The target is the HTH-type transcriptional repressor AllR from Pseudomonadota.

Target sequence: MQGDKKSNSPDSKLAKAVKESKAPAISRAAAILRLLGKSDAPLPLQSIARTLDLVPSTCLYVLRALVAEELVAFDADTKRYSLEAGVLSLARNWLRRDQFNDVAQPILDRLSRTYDVTTLGVNMLGLDHMIVVAAAQSNNNFHLSAQIGSRFPALISATGRCIAAFGEYSLDDLQQRFETLRWDEPPTFEQWLEQVEQAKVNGYAIDEGNYISGVTVLSAPVWKTPTKLSHALVAVGLSSAIRRTDVEELKKALVSSAKALTNQLCGKE

Starting nanobody, numbered sequentially along its chain: QVQLQESGGGLVQAGGSLRLSCAVSGISVEDANSYWYRQAPGKQRELVAIIFATGRKMYADSAKGRFTISRDNTKNTVYLQMDNLKPEDTAVYYCNANLNNRSYWGQGTQVTVSS

Co-folded model of the target and the binder:
Amino acid sequence: MQGDKKSNSPDSKLAKAVKESKAPAISRAAAILRLLGKSDAPLPLQSIARTLDLVPSTCLYVLRALVAEELVAFDADTKRYSLEAGVLSLARNWLRRDQFNDVAQPILDRLSRTYDVTTLGVNMLGLDHMIVVAAAQSNNNFHLSAQIGSRFPALISATGRCIAAFGEYSLDDLQQRFETLRWDEPPTFEQWLEQVEQAKVNGYAIDEGNYISGVTVLSAPVWKTPTKLSHALVAVGLSSAIRRTDVEELKKALVSSAKALTNQLCGKE
Amino acid sequence: QVQLQESGGGLVQAGGSLRLSCAVSGISVEDANSYWYRQAPGKQRELVAIIFATGRKMYADSAKGRFTISRDNTKNTVYLQMDNLKPEDTAVYYCNANLNNRSYWGQGTQVTVSS
């Protein structure tokens, strides 16, 4: 019996949202798109339907509509579905309208080159999720799976501590969401709160192997407006590689870069 | 040797007040994050209030507006002032301190609120 543990998985949450929707066809389409977007490989109808707790004929009907809209691709030889390039058309105007990417990319590039780390710009979707919207990859052998469009729980990793420190959320809201997180080496809630408070004092947050064992993440907050935290700058690498870098200079550079970016974004008003 | 000792519990009528104390030895409360938890019979232990080393405070929704956490660095003691007590506040109250990724617990003090 796999009740409570499975009820917290991302796939189980999608299925529940579909069941409770007042616009079920739209919710089913969105759930399918999200499932395909996080899949490493194309998926067959039966797998999609089973994961989302849909009748296969209903799932197929929605998939055909998504194929007709060029949001999903169907491979007739394998009978599998994947995302289609049409999803890029939906994203284009959002990316163009959000000036963060244009201002952040040169800063990310410079930090990545100077410190030989991967750098990311992330956009926060409230207290639920964050999405990578800009990236610069390091030259070393470290291969990071987080890329533009990657979606994470808002409170995970170093960025999560940064959100908690600067986002002004209630203790109950933080605890509720913290309890759903998955870590390689989990901190206790009390240890996590200590790290959040330190981030508030230091102006940056750090995760040393909690989220991903052997990986160090640094994050600093970026405000697009004076009133609400909206983004973060992130530096990530293997902990061993980070130790060979001047870590204290990287922390300072990340914080000063985040402040400069905030000034540029807020100063355009 | 780090020790936390709670005191100040007891029986009180609904609407009354109590002040809990947590005397700490072996570490400085000024350097630690300090917590009050409570556990009612048959329920899970729940966090009530926090005072961070910085002095910043946070409260659970159930405690907001009625409870105040504080500390006295010279006496190395953490307090929980509980006002307008309700029968549902009946629980064993535990003091907890965290420093350098180590967690230290007191043995608890009983608070009973009669209707």

All structures and binding effects here come from computer modelling, not from measurement.

Problem: Round 1 makes S34A and M58E in the starting nanobody. Ser34 in CDR1 has no steady target contact, while Met58 in CDR2 rests against the target's Leu171. What follows?

Solution: The pair is predicted to be very harmful, and no reliable binding pose emerges. A charged glutamate would be a poor neighbor for leucine, though S34A may share the blame. The starting design remains the incumbent.

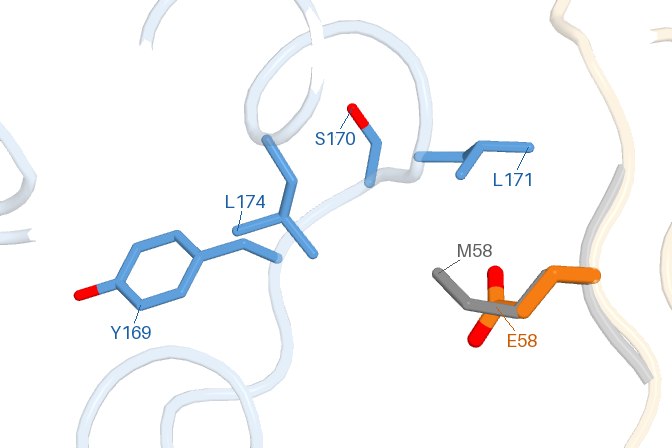
M58E, overlaid on the earlier pose near the target's Tyr169, Ser170, Leu171 and Leu174, with the old side chain gray, the new one orange and target residues blue. Here and below, any dashes link polar atoms that lie close in one sampled model; the text follows the consensus of the predictions, so the two can differ.

Problem: Round 2 tries F52H and N100Y. Phe52 in CDR2 lies against the target's Leu193 and Glu197, and Asn100 in CDR3 only grazes its Glu194. How does the variant fare?

Solution: These changes are expected to hurt badly and are dropped. The model cannot place the nanobody with confidence. Histidine may be too polar for Leu193, or tyrosine too bulky at position 100.

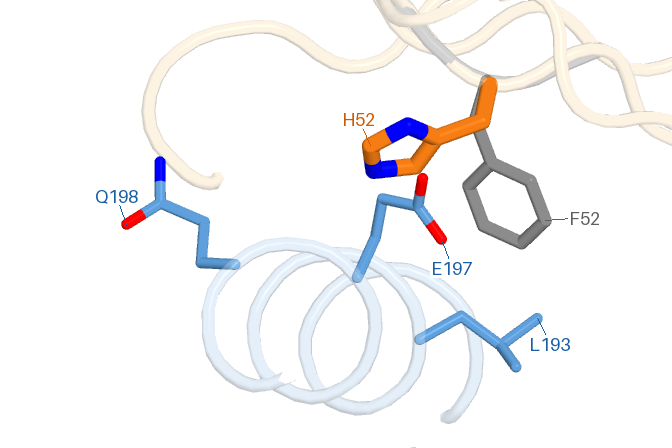
F52H, overlaid on the earlier pose beside the target's Leu193, Glu197 and Gln198.

Problem: Round 3 combines E30A and Y35F in CDR1. Glu30 makes no lasting target contact. Tyr35 leans on the target's Glu190 and hydrogen-bonds to its backbone. What is the effect?

Solution: The combination is computed to be favorable and becomes the incumbent. Phe35 still leans on Glu190, without the hydrogen bond, and Ala30 makes no steady contact. The ring may matter more than its hydroxyl, or shedding a negative charge may suit this acidic target surface. Neither change is tested alone.

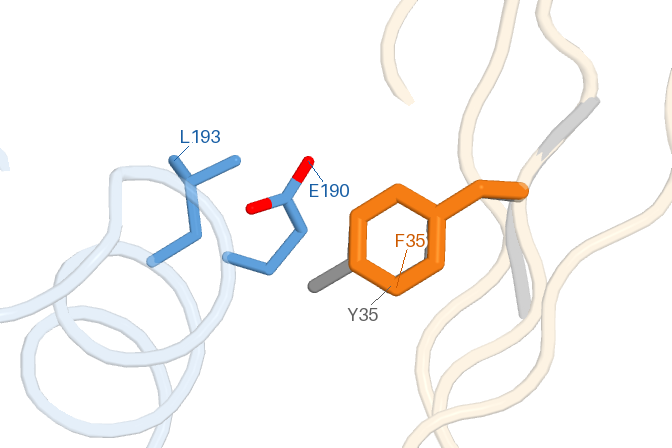
Y35F beside the target's Glu190 and Leu193.

Problem: Round 4 introduces F35S and F52Q. The nanobody's Phe35 covers the target's Glu190, and its Phe52 covers Leu193 and Glu197. How do polar side chains do here?

Solution: Together they are predicted to be severely harmful, leaving no dependable pose, and the incumbent stays. Removing both rings probably takes away much of the nonpolar surface that fits against the target's helix.

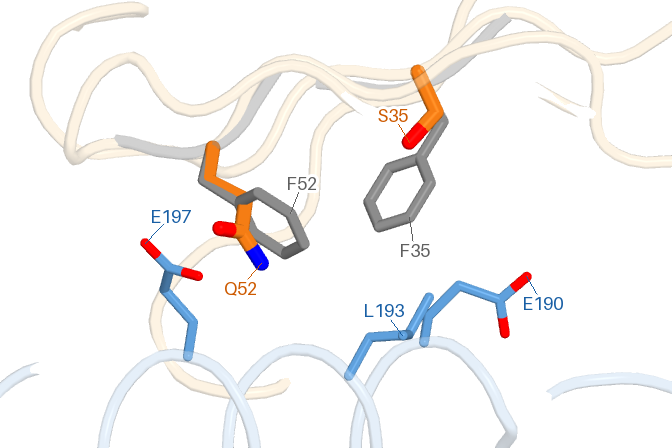
F52Q and F35S, overlaid on the earlier pose with the target's Glu190, Leu193 and Glu197.

Problem: Round 5 makes F35L and F52T, again replacing the rings that meet the target's Glu190, Leu193 and Glu197. What does the model make of this pair?

Solution: It is computed to be strongly unfavorable and is discarded. The binding mode becomes uncertain. Leucine is hydrophobic but not flat, and threonine is short, so either could leave a gap.

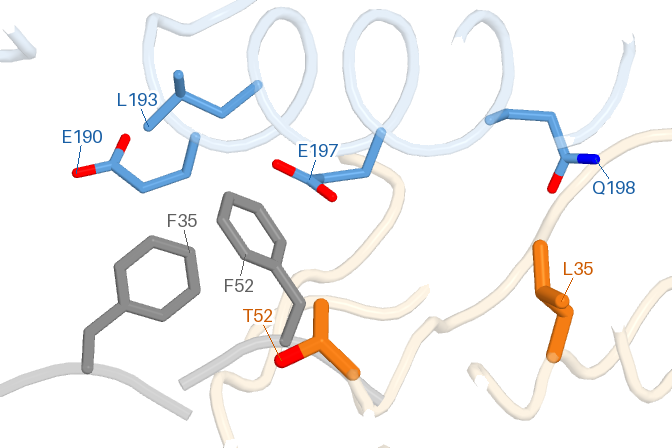
F52T and F35L near the target's Glu190, Leu193, Glu197 and Gln198.

Problem: Round 6 pairs F35L with F52Y. Phe35 sits on the target's Glu190, and Phe52 on its Leu193 and Glu197. How does this compare with the incumbent?

Solution: The changes are expected to hurt greatly, with no trustworthy pose, and neither is kept. Tyrosine preserves the ring at 52, so either its hydroxyl fits poorly or Leu35 is an inadequate substitute. The round cannot separate these explanations.

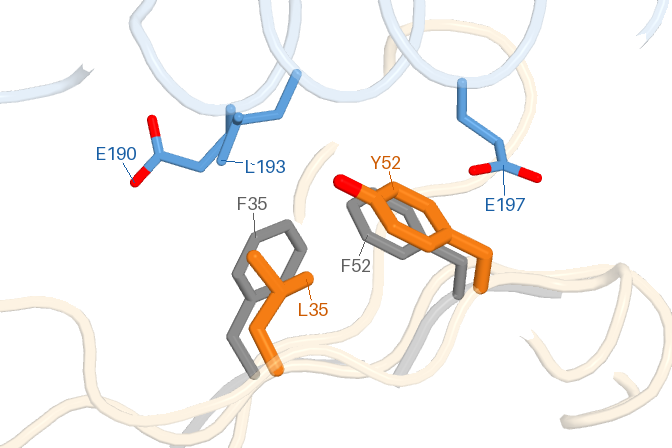
F52Y and F35L with the target's Glu190, Leu193 and Glu197.

Problem: Round 7 makes F52N alone, replacing the ring that touches the target's Leu193 and Glu197. What happens?

Solution: This change is predicted to be highly harmful, and Phe52 stays. No convincing complex forms in the model. The loss now traces to position 52 itself, where a small polar amide probably cannot cover Leu193.

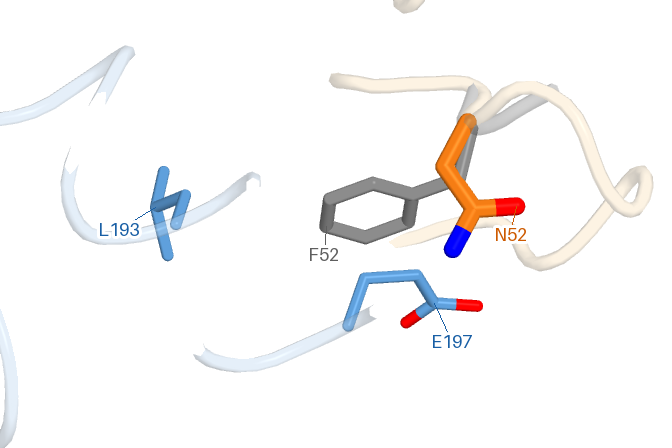
F52N, overlaid on the earlier pose next to the target's Leu193 and Glu197.

Problem: Round 8 tests M58Y. The nanobody's Met58 nestles against the target's Leu171. How does an aromatic side chain fare?

Solution: Tyrosine is computed to be very unfavorable and is set aside. The pose is too uncertain to give contacts. Methionine can bend around a neighbor, which a broad, rigid ring with a polar tip may be unable to do.

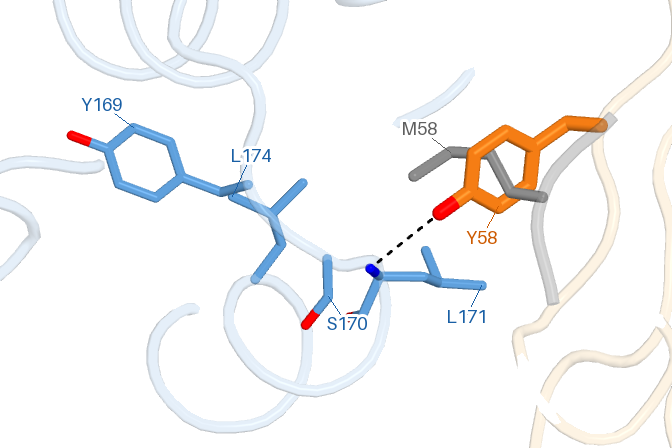
M58Y near the target's Tyr169, Ser170, Leu171 and Leu174.

Problem: Round 9 makes I50L in CDR2, where Ile50 also touches the target's Leu171. What comes of moving a side-chain branch?

Solution: The change is expected to help, and it joins the incumbent. Leu50 touches the same Leu171, so the contacts do not explain the gain. Leucine branches farther from the backbone and may simply fit more comfortably.

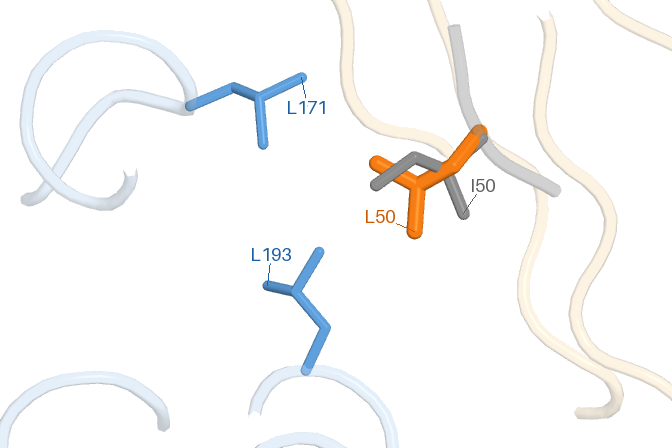
I50L with the target's Leu171 and Leu193.

Problem: Round 10 tries F52M. Phe52 spans the target's Leu193 and Glu197. What does a flexible hydrophobic side chain do in its place?

Solution: Methionine is predicted to be harmful, though less drastically than asparagine, and is not adopted. Met52 keeps the contact with Glu197 but loses Leu193, and the nanobody's Arg56 no longer rests on the target's Lys200. Hydrophobicity alone seems insufficient, and the shape of phenylalanine probably matters too.

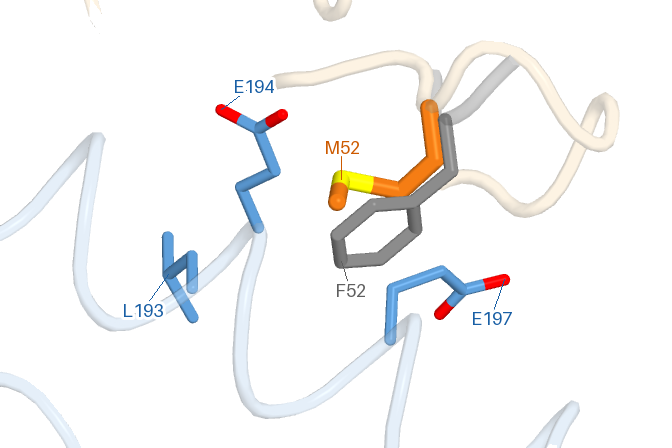
F52M beside the target's Leu193, Glu194 and Glu197.

Problem: Round 11 combines R56Y and N96S. Arg56 in CDR2 forms a salt bridge with the target's Glu197 and lies along Lys200, despite sharing its positive charge. Asn96 in CDR3 just brushes the target's Glu190. What is the result?

Solution: The variant is expected to hurt predicted binding severely, so the incumbent stands. It has no well-defined pose. Losing the salt bridge is a plausible cause, although N96S may contribute.

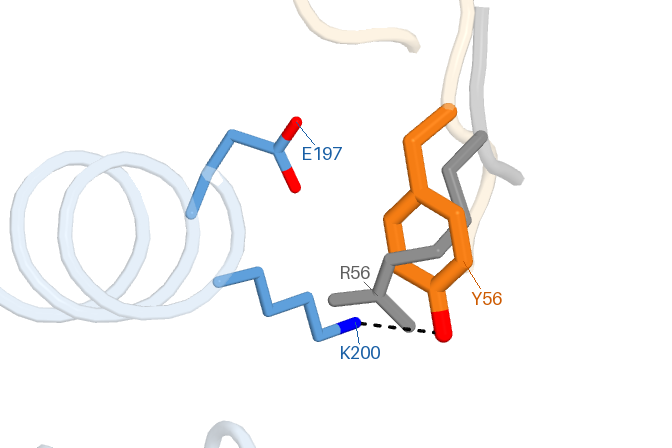
R56Y near the target's Glu197 and Lys200.

Problem: Round 12 makes F52D and R56E. Phe52 contacts the target's Leu193 and Glu197, while Arg56 pairs with Glu197 and touches Lys200. How do acidic side chains fare?

Solution: The pair is computed to be deeply unfavorable and is rejected. The model settles on no reliable arrangement. Glu56 could in principle attract Lys200, but both new carboxylates would probably repel Glu197, and the ring and salt bridge are gone.

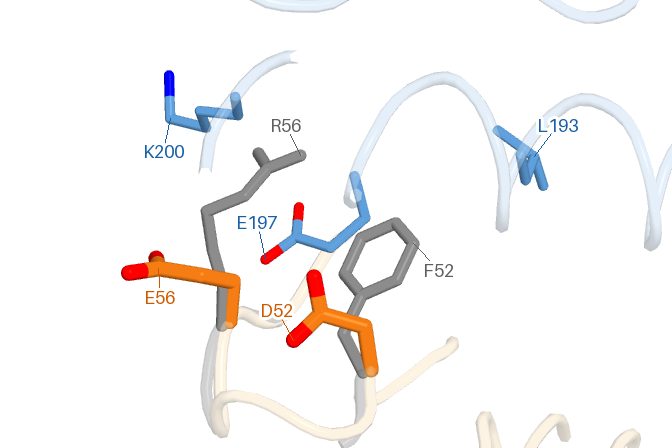
R56E and F52D, overlaid on the earlier pose with the target's Leu193, Glu197 and Lys200.

Problem: Round 13 tests N98Y in CDR3, where Asn98 rests on the target's Glu190. What does a larger side chain do?

Solution: Tyrosine is predicted to be helpful and enters the incumbent. Tyr98 keeps Glu190 and also reaches the target's Gln191 and Glu194, while the nanobody's Asn33 gains a hydrogen bond to Glu194. The ring likely covers more of the helix by lying across the carbon stems of these polar side chains.

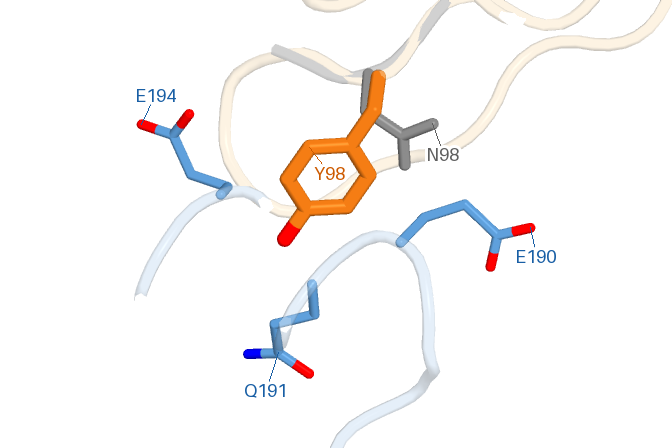
N98Y against the target's Glu190, Gln191 and Glu194.

Problem: Round 14 makes N33K in CDR1. Asn33 hydrogen-bonds to the target's Glu194. How does a positive charge do there?

Solution: Lysine is expected to hurt greatly, and Asn33 is retained. No credible pose remains. Opposite charges might seem a natural match, but lysine may be too long for a space that suits a compact amide.

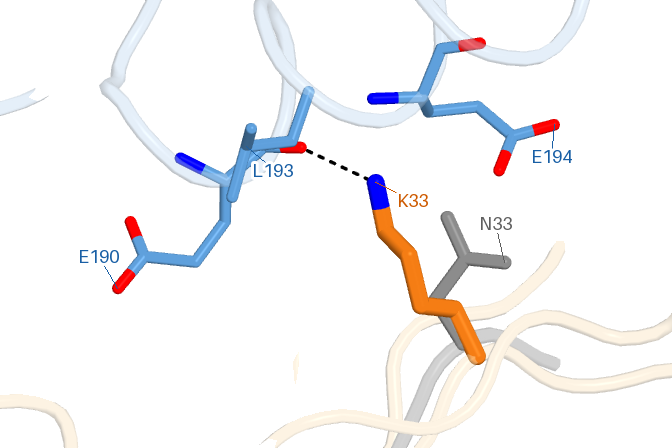
N33K near the target's Glu190, Leu193 and Glu194.

The best design overall is the incumbent from round 13, carrying E30A, Y35F, I50L and N98Y. Its modelled interface is confident, and it is predicted to bind far better than the starting nanobody.

Final sequence: QVQLQESGGGLVQAGGSLRLSCAVSGISVADANSFWYRQAPGKQRELVALIFATGRKMYADSAKGRFTISRDNTKNTVYLQMDNLKPEDTAVYYCNAYLNNRSYWGQGTQVTVSS

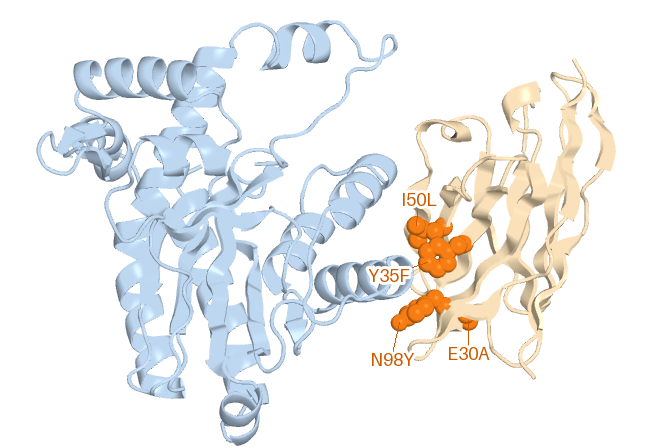
The whole final complex, with the target pale blue, the nanobody pale orange and side chains that differ from the start as orange spheres.

The predictions favor a binder that lays aromatic rings along the target's acidic helix: Phe35 on Glu190 and Leu193, Phe52 on Leu193 and Glu197, and Tyr98 on Glu190, Gln191 and Glu194. At the target's Leu171 they favor nonaromatic hydrophobic side chains, supplied by the binder's Leu47, Leu50 and Met58, with Met58 also reaching Leu174.

Polar partners complete the modelled interface. The binder's Asn33 hydrogen-bonds to Glu194, Tyr37 to Glu190 and Thr54 to Glu197, while Arg56 forms a salt bridge with Glu197. The binder's Asp61 makes a backbone hydrogen bond with the target's Asp172 despite their like charges. Positions 37, 47, 54 and 61 are never varied, so their preferences remain untested.

Single changes argue against asparagine or methionine at 52, tyrosine at 58 and lysine at 33. Paired changes suggest, less firmly, avoiding other substitutes for Phe52, loss of the ring at 35, replacement of Arg56 and an acid at 58. Even on this acidic surface, the predictions favor a close fit over simply adding an opposite charge.